The chemical problem at this site is that it offers no single kind of surface. The target is the C-terminal domain-containing protein of the transcriptional coactivator p15 (PC4) family from *Mytilus*, and the patch considered here mixes greasy side chains, charged and polar ones, and stretches of exposed backbone. A binder has to cover the greasy parts with nonpolar side chains, satisfy the polar groups it buries, and avoid placing charge where nothing balances it. Nothing here was measured in a laboratory: the structures and the effects on binding are all computational predictions, and whether any of these designs really binds is unknown.

The target sequence is: MLPIGGNIFVVVNEWHEKVLIHIRNYEKNSADTYVSTKKGIALDLNQLQPLEIYVNEIKEAISQMIDDVTGGPEMTFHLGRGVFVSFNKTYPTVDVRQRWKIPETNQIVSTKKGISLTYAKWETLKGNFPDVRESVPAIENTTPCILSEDHQNQGGMLMCSHCNPFAEPL

The binder is a small helical protein of 78 residues, and the first incumbent is: MSRRERRRRQYRRDRRELRRLEKVLERLEKEATTDVEKIYLKDARTLIMVGQRHPEYATALIQPIEDLLEAVERALAQ

The predicted pose of the binder on its target:
């Protein structure tokens, strides 16, 4: 369990050969033991890799939020399978959250599956990436899905359920 | 031609393509209206920024960026 502040932890586990990286809020129970809450997100390797790739672009987005008191476009970064990084001018946070496209209206809504990190917690999470990589040796041999040549052989990235921001199973 | 020279030529080609795609993106950003169109354009903008900062990724990102922009163009033509 890697702490990032405010009872939020990074936890790496494996389930049936799938690595999951949890960024999640925990609470102490009556036995003084940390128990996970529903406030959090679980990322697979193909979602963690874009998060690492986008660190400089996320840094620029944070800088724009700090410097801009009235307006500028809200920035977002898609990590795969509808999980986005976004930013809020009212509450200066880095939000990592599942979004969902309502099929009937095509409106995009945020779900409760996510976590909001203060800028300090984001910096701590970013500093933990080397430790996360050490826990997952396979990451060195994995090509990020968005950089994969397989999309070009499969009719493009929008046919990919991971890389299309709102791909629904057809 | 050496491997280094081929890599440098590829980087120049990729920069030209990313600049072209950025111009298309800027036009579409003025026209897009739906949530899906706007998110596709934000994703395309992110990928363009990454390709511009990381020449080693740029070649792989050209087609994904084109896919996103073409999808928005098709949606706007309806």
């Amino acid at each position: 369990m890697l702490p990032i502040g405010g009872n939020i932890f990074v936890v790496v586990n494996e389930w049936h050969e799938k690595v999951l990286i949890h960024i999640r809020n925990y609470e102490k129970n009556s036995a003084d033991t940390y128990v996970s809450t529903k406030k959090g997100i679980a990322l697979d390797l193909n979602q963690l890799q874009p998060l690492e790739i986008y660190v400089n672009e996320i840094k620029e987005a944070i800088s724009q939020m700090i410097d801009d008191v009235t307006g500028g476009p809200e920035m977002t970064f898609h990590l795969g399978r509808g999980v986005f990084v976004s930013f809020n001018k009212t509450y200066p946070t880095v939000d990592v959250r599942q979004r969902w496209k309502i099929p009937e209206t095509n409106q995009i809504v945020s779900t409760k599956k996510g976590i909001s990190l203060t800028y300090a917690k984001w910096e701590t999470l970013k500093g933990n990436f080397p430790d996360v990589r050490e826990s997952v040796p396979a990451i060195e041999n994995t090509t990020p899905c968005i950089l994969s040549e397989d999309h070009q052989n499969q009719g493009g990235m929008l046919m990919c359920s991971h890389c299309n921001p709102f791909a629904e199973p057809l | 031609m050496s491997r280094r020279e081929r890599r440098r030529r590829q980087y120049r080609r990729d920069r030209r393509e990313l600049r072209r795609l950025e111009k298309v993106l800027e036009r579409l950003e003025k026209e897009a209206t739906t949530d899906v169109e706007k998110i596709y354009l934000k994703d395309a903008r992110t990928l363009i920024m990454v390709g511009q900062r990381h020449p080693e990724y740029a070649t792989a990102l050209i087609q994904p960026i084109e896919d996103l922009l073409e999808a928005v163009e098709r949606a706007l033509a309806q």

Two binder helices, the second and the third, make the modelled interface. On helix 2, the binder's I39 and Y40 lie against the target's P165 and F166, while its R53 forms a salt bridge with the target's E57 and E60. On helix 3, the binder's P64 and L68 pack on the target's M157, and D67 hydrogen-bonds to the backbone there. Each step below makes one substitution in the incumbent and asks whether the predicted binding improves. It is worth guessing each answer before reading on.

The first substitution is K42L, on helix 2. The binder's K42 packs on the target's T76, a loop residue. With leucine there, predicted affinity rises, and K42L is carried forward in the new incumbent. L42 now packs on the target's E74 instead, while the binder's L61 gains contact with the target's I146 and Q63 reaches N153 and Q154. D67 loses its hydrogen bond to the backbone of M157. Leucine beside a glutamate is not an obvious gain, so the contacts explain this only partly; perhaps it helps that a charged lysine no longer has to give up water at the interface.

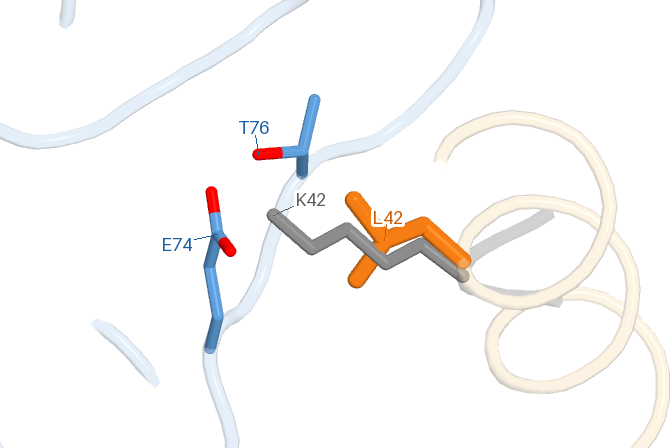
Close-up of K42L, with the old side chain in gray, the new one in orange and the target's E74 and T76 in blue. The close-ups each come from a single predicted structure, whose polar contacts are dashed; the description keeps to bonds found in a majority of the models.

Next comes D43E, one position along helix 2. The binder's D43 sits near the target's H78, M157, C163 and P165 but makes only slight contact with them. The prediction does not move, and the incumbent keeps D43. The longer E43 does form a hydrogen bond to the target's H78 and packs on H78 and P165. Both side chains are acidic, which may be why the new contacts add nothing visible.

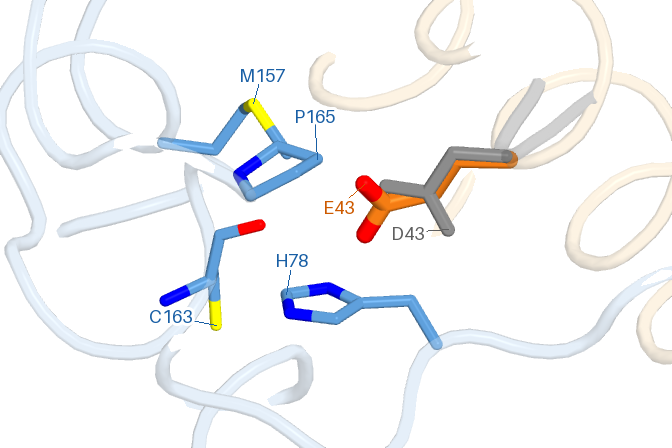
Close-up of D43E with the target's H78, M157, C163 and P165.

On helix 3, the substitution is D67E. In the incumbent, D67 hydrogen-bonds to the backbone of the target's G155 and G156, and packs on G155, M157 and L158. The glutamate version is a poorer predicted binder, so D67 stays. E67 shifts its hydrogen bonds to the backbone of M157 and L158, and the binder's Q63 loses its contacts with Q152, N153 and Q154. The charge is the same, so the likely fault is length: the longer side chain no longer bonds to the two glycines.

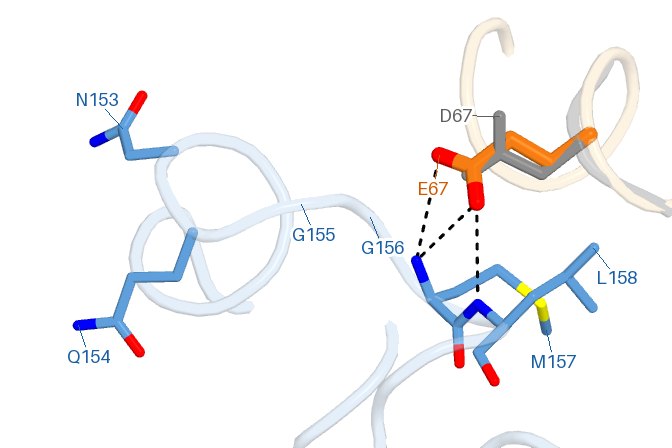
Close-up of D67E with the target's N153, Q154, G155, G156, M157 and L158.

A71M puts a large nonpolar side chain on helix 3 where a small alanine only grazes the target's L158. Predicted affinity stays level, and A71 is retained. M71 does pack on L158, but the binder's Y40 gives up its own contact with that leucine, D35 loses Q107 and Y57 loses I53. The gain may simply be offset by these losses.

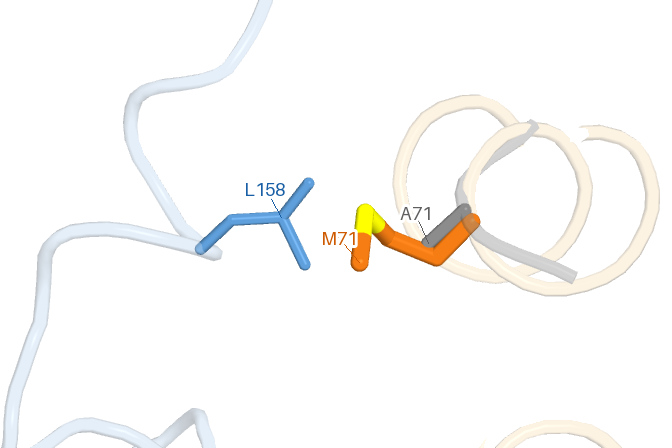
Close-up of A71M with the target's L158.

A60N also falls on helix 3, where the binder's A60 packs on the target's L147. The modelled binding is unchanged, and the incumbent stands. N60 keeps L147 and adds packing on the target's Q152, along with a hydrogen bond from the binder's own backbone to Q152. Since that bond belongs to the backbone, it is no credit to the asparagine side chain, and the small added contact appears to be worth little.

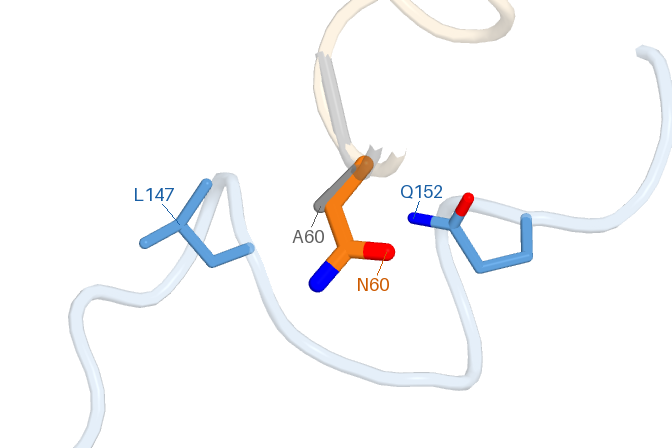
Close-up of A60N with the target's L147 and Q152.

D35E lies near the start of helix 2. The binder's D35 packs on the target's Q107 and I108 and hydrogen-bonds to the backbone of I108. The glutamate version comes out as an equal in the prediction, and D35 remains. E35 keeps the hydrogen bond and the packing on I108 but drops Q107. With the acid and its bond both preserved, a level result is reasonable.

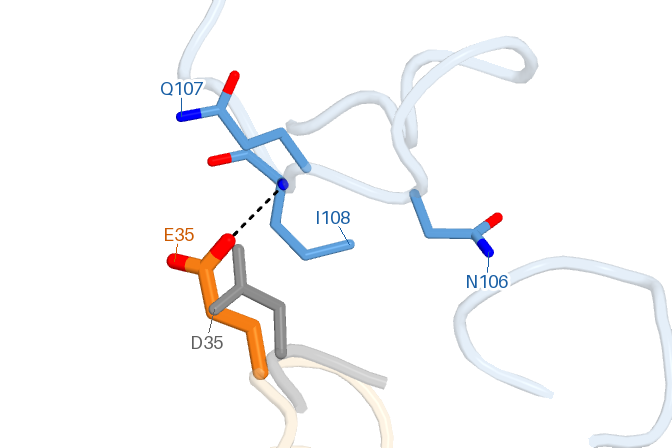
Close-up of D35E with the target's N106, Q107 and I108.

With A60L, position 60 is tried again, this time with a bulky nonpolar side chain in place of the alanine that packs on the target's L147. Again the prediction sees no difference, and A60 stays. L60 packs on L147 and Q152, with the same backbone hydrogen bond to Q152 seen with asparagine. Elsewhere D67 gains a bond to the backbone of M157, and Y57 loses I53. Polar or greasy, a larger residue here seems to bring no clear benefit.

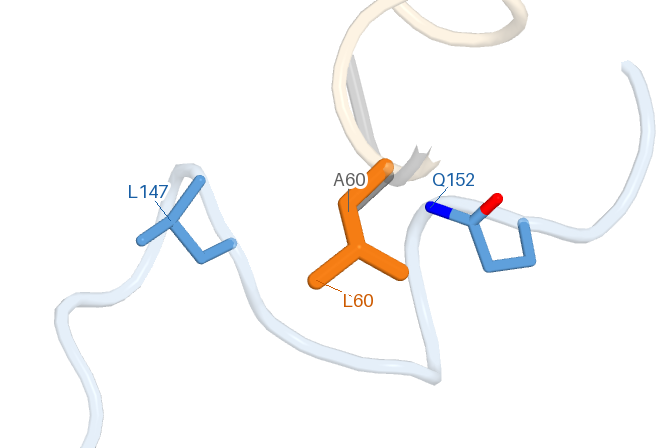
Close-up of A60L with the target's L147 and Q152.

Q63N shortens a polar side chain on helix 3. The binder's Q63 packs on the target's Q152, N153 and Q154. As a predicted binder, the asparagine version matches the incumbent, which is kept. N63 packs only on Q152, but its side chain hydrogen-bonds to the backbone of H151 and N153. New polar bonds may make up for the lost packing, and the residue remains neutral.

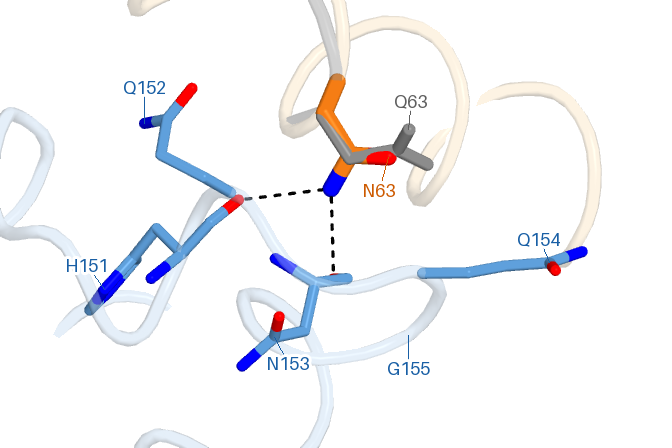
Close-up of Q63N with the target's H151, Q152, N153, Q154 and G155.

The next substitution, M49L, is on helix 2, where the binder's M49 packs on the target's E57 and M75. Predicted affinity holds steady, so methionine stays. L49 makes only slight contact with the same two residues. One nonpolar side chain has replaced another, and the loss of close packing does not register.

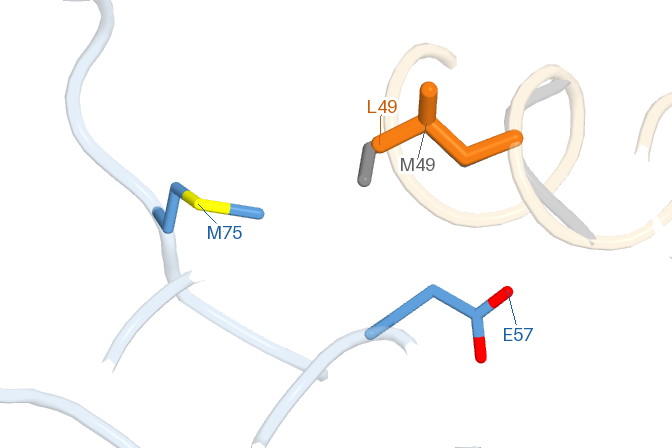
Close-up of M49L with the target's E57 and M75.

D67T returns to the aspartate that bonds to the backbone of the target's G155 and G156 and packs on G155, M157 and L158. Predicted affinity falls, and the substitution is dropped. T67 still packs on G155 and L158 but makes no hydrogen bond. Threonine is polar yet uncharged, and the missing bonds to the glycines are the likely cost, in line with the result for glutamate.

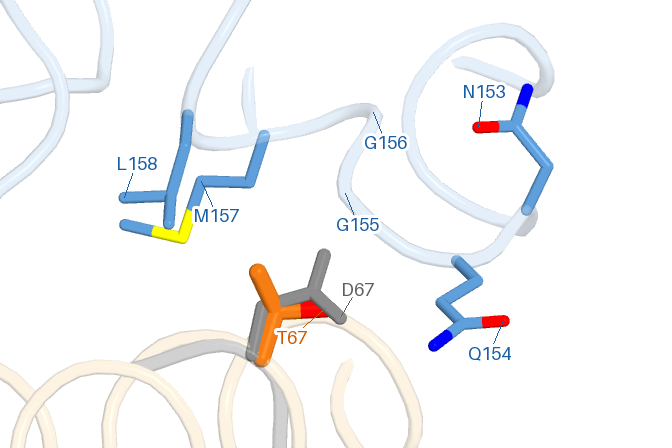
Close-up of D67T with the target's N153, Q154, G155, G156, M157 and L158.

D67W places a large aromatic ring at the same position, in place of the same backbone bonds and packing. This one is a far poorer predicted binder, and D67 is retained. W67 packs on the target's Q152, N153 and Q154, with no hydrogen bond to the glycines. Changes also spread to helix 2, where I39 and Y40 both lose P165. Tryptophan is probably too large for this spot, besides lacking the acid.

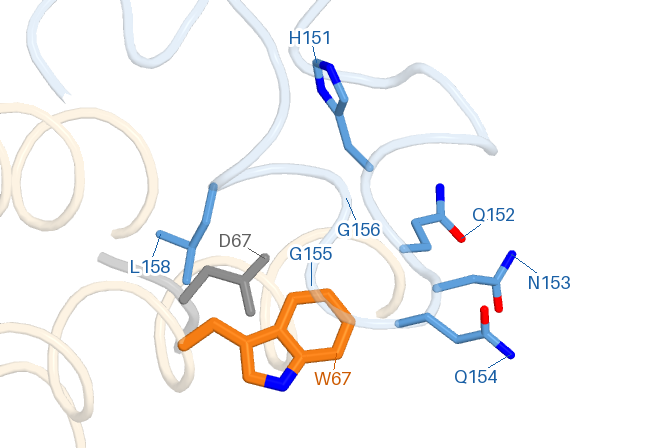
Close-up of D67W with the target's H151, Q152, N153, Q154, G155, G156 and L158.

R74H is further along helix 3, where the binder's R74 only brushes the target's L158. The two versions are level in predicted affinity, and the incumbent is unchanged. H74 has no steady contact with the target. A residue that contributes so little contact can plausibly be exchanged at little cost.

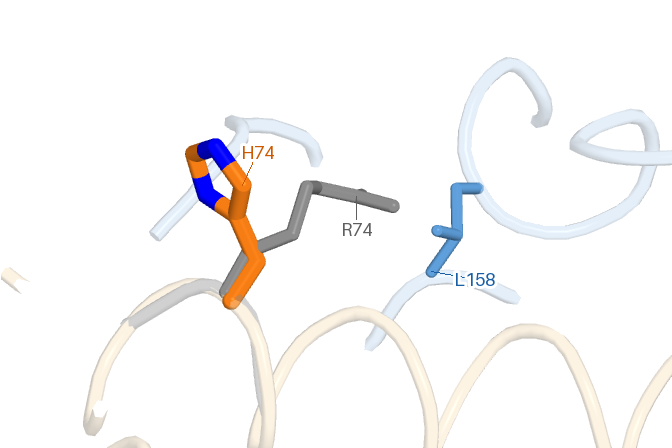
Close-up of R74H with the target's L158.

Q63E keeps nearly the size of the glutamine that packs on the target's Q152, N153 and Q154, but adds a negative charge. The glutamate version is a poorer predicted binder, and Q63 stays. E63 packs only on Q152, while the neighboring D67 loses its hydrogen bonds to the backbone of G155 and G156 and bonds to M157 instead. Neutral asparagine was tolerated here, so the charge is the likely problem, perhaps because it sits close to the acid of D67.

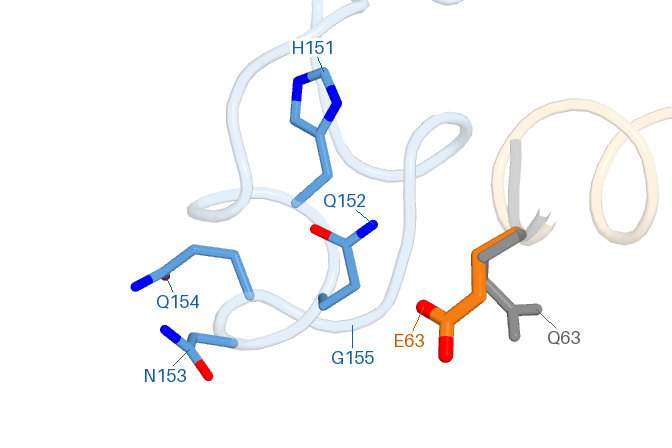
Close-up of Q63E with the target's H151, Q152, N153, Q154 and G155.

E70L exchanges an acid for a greasy side chain on helix 3, at a position that has only marginal contact with the target's Q154. The prediction is indifferent, and E70 remains. L70 touches Q154 just as lightly. With so little contact before or after, there is little for the change to act on.

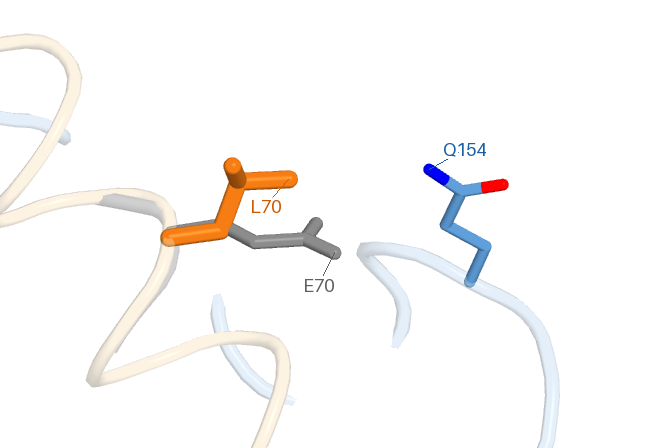
Close-up of E70L with the target's Q154.

R53L removes a charge from helix 2. The binder's R53 packs on the target's N56 and forms a salt bridge with E57. Even so, the modelled affinity is about the same, and the incumbent keeps R53. L53 packs on E57 without the salt bridge. Elsewhere Y40 gains N164, L42 gains T76 and D43 gains H78, while I39 loses P165 and F166 and Y40 loses P165. The salt bridge may be worth little here, as surface ion pairs often are, although the other shifts blur the comparison.

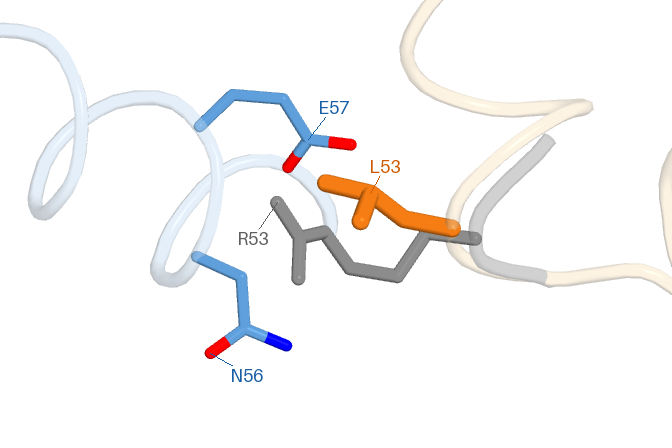
Close-up of R53L with the target's N56 and E57.

M49Q returns to the methionine that packs on the target's E57 and M75, now with a polar amide. Predicted affinity falls, and M49 is kept. Q49 only skims E57, and the binder's Q63 loses its contacts with Q152, N153 and Q154. Leucine also packed loosely here without penalty, so lost contact alone is not the answer; the polarity of glutamine is the likelier reason.

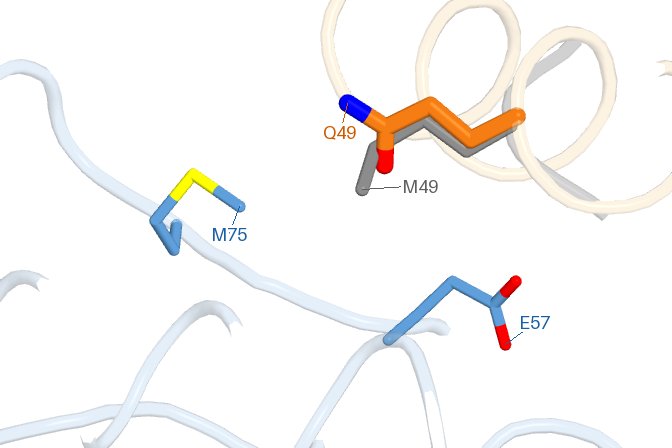
Close-up of M49Q with the target's E57 and M75.

R74K revisits the arginine that merely brushes the target's L158, this time keeping the positive charge. The predicted result is a tie, and R74 stays. K74, like histidine before it, has no steady contact with the target. The position seems to lie too far out to matter much.

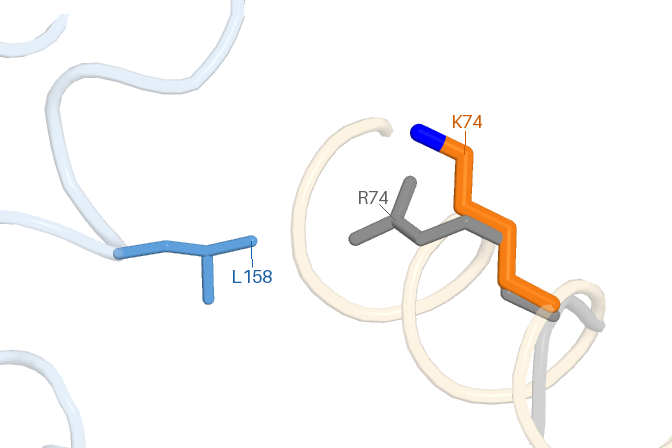
Close-up of R74K with the target's L158.

E37I replaces an acid on helix 2 that has no steady contact with the target. The isoleucine version is a better predicted binder, and E37I joins K42L in the incumbent. I37 packs on the target's L170. Y40 gains N164 and L42 gains T76 and F84, while I39 loses P165 and F166 and Y40 loses P165. Much of that rearrangement also appeared with R53L, which brought no gain, so the new nonpolar contact with L170 is the likelier source.

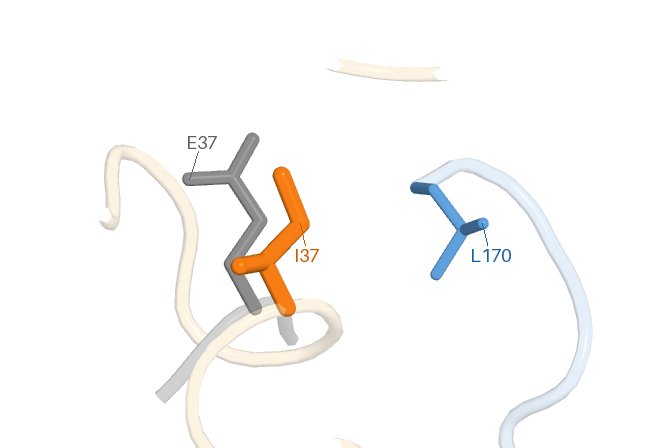
Close-up of E37I with the target's L170.

The best design overall therefore carries two substitutions, K42L and E37I, and is a far better predicted binder than the starting design. Its sequence is: MSRRERRRRQYRRDRRELRRLEKVLERLEKEATTDVIKIYLLDARTLIMVGQRHPEYATALIQPIEDLLEAVERALAQ

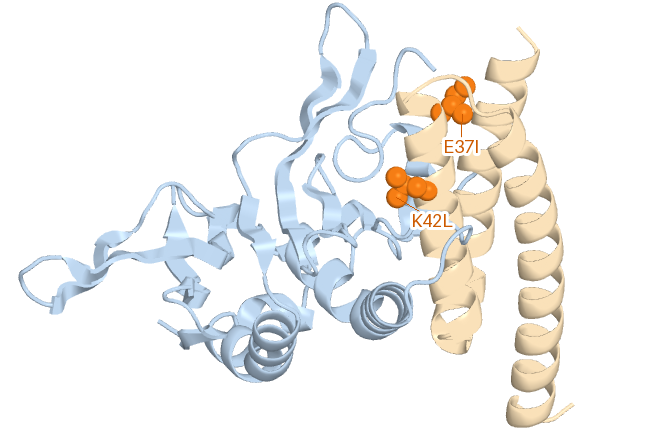
The whole final complex, with the target in pale blue, the binder in pale orange and the side chains that differ from the start as orange spheres.

What does this target want from a binder? The predictions favor a nonpolar face on helix 2. In the final model, I37 and V36 pack on the target's L170, L42 on T76 and F84, I39 on F84, and L47 on I146 and M157. Only positions 37 and 42 were tested among these, and at both a nonpolar residue in place of a charged one did better. Y40 combines aromatic packing with hydrogen bonds to N164 and the backbone of A167, but it was never varied, so its importance is inferred from contacts alone.

On helix 3, the predictions favor a short acid at position 67, bonded to the target's glycine backbone. Glutamate, threonine and tryptophan all did worse, and tryptophan by a wide margin. Position 63 appears to want a neutral polar side chain: glutamine and asparagine were equivalent, while glutamate was poorer. Position 49 accepts methionine or leucine but not glutamine, which argues for keeping it nonpolar. Y57, L61, P64 and L68 supply further packing, on L147 and M157 among others, and remain untested.

Other positions look forgiving. The substitutions tried at 35, 43, 53, 60, 70, 71 and 74 made no clear difference, even where they added contacts or removed a salt bridge. That is the broader lesson: a longer contact list does not guarantee a better prediction. What the predictions favor avoiding is extra negative charge at 63, a polar amide at 49, and any loss of the aspartate at 67.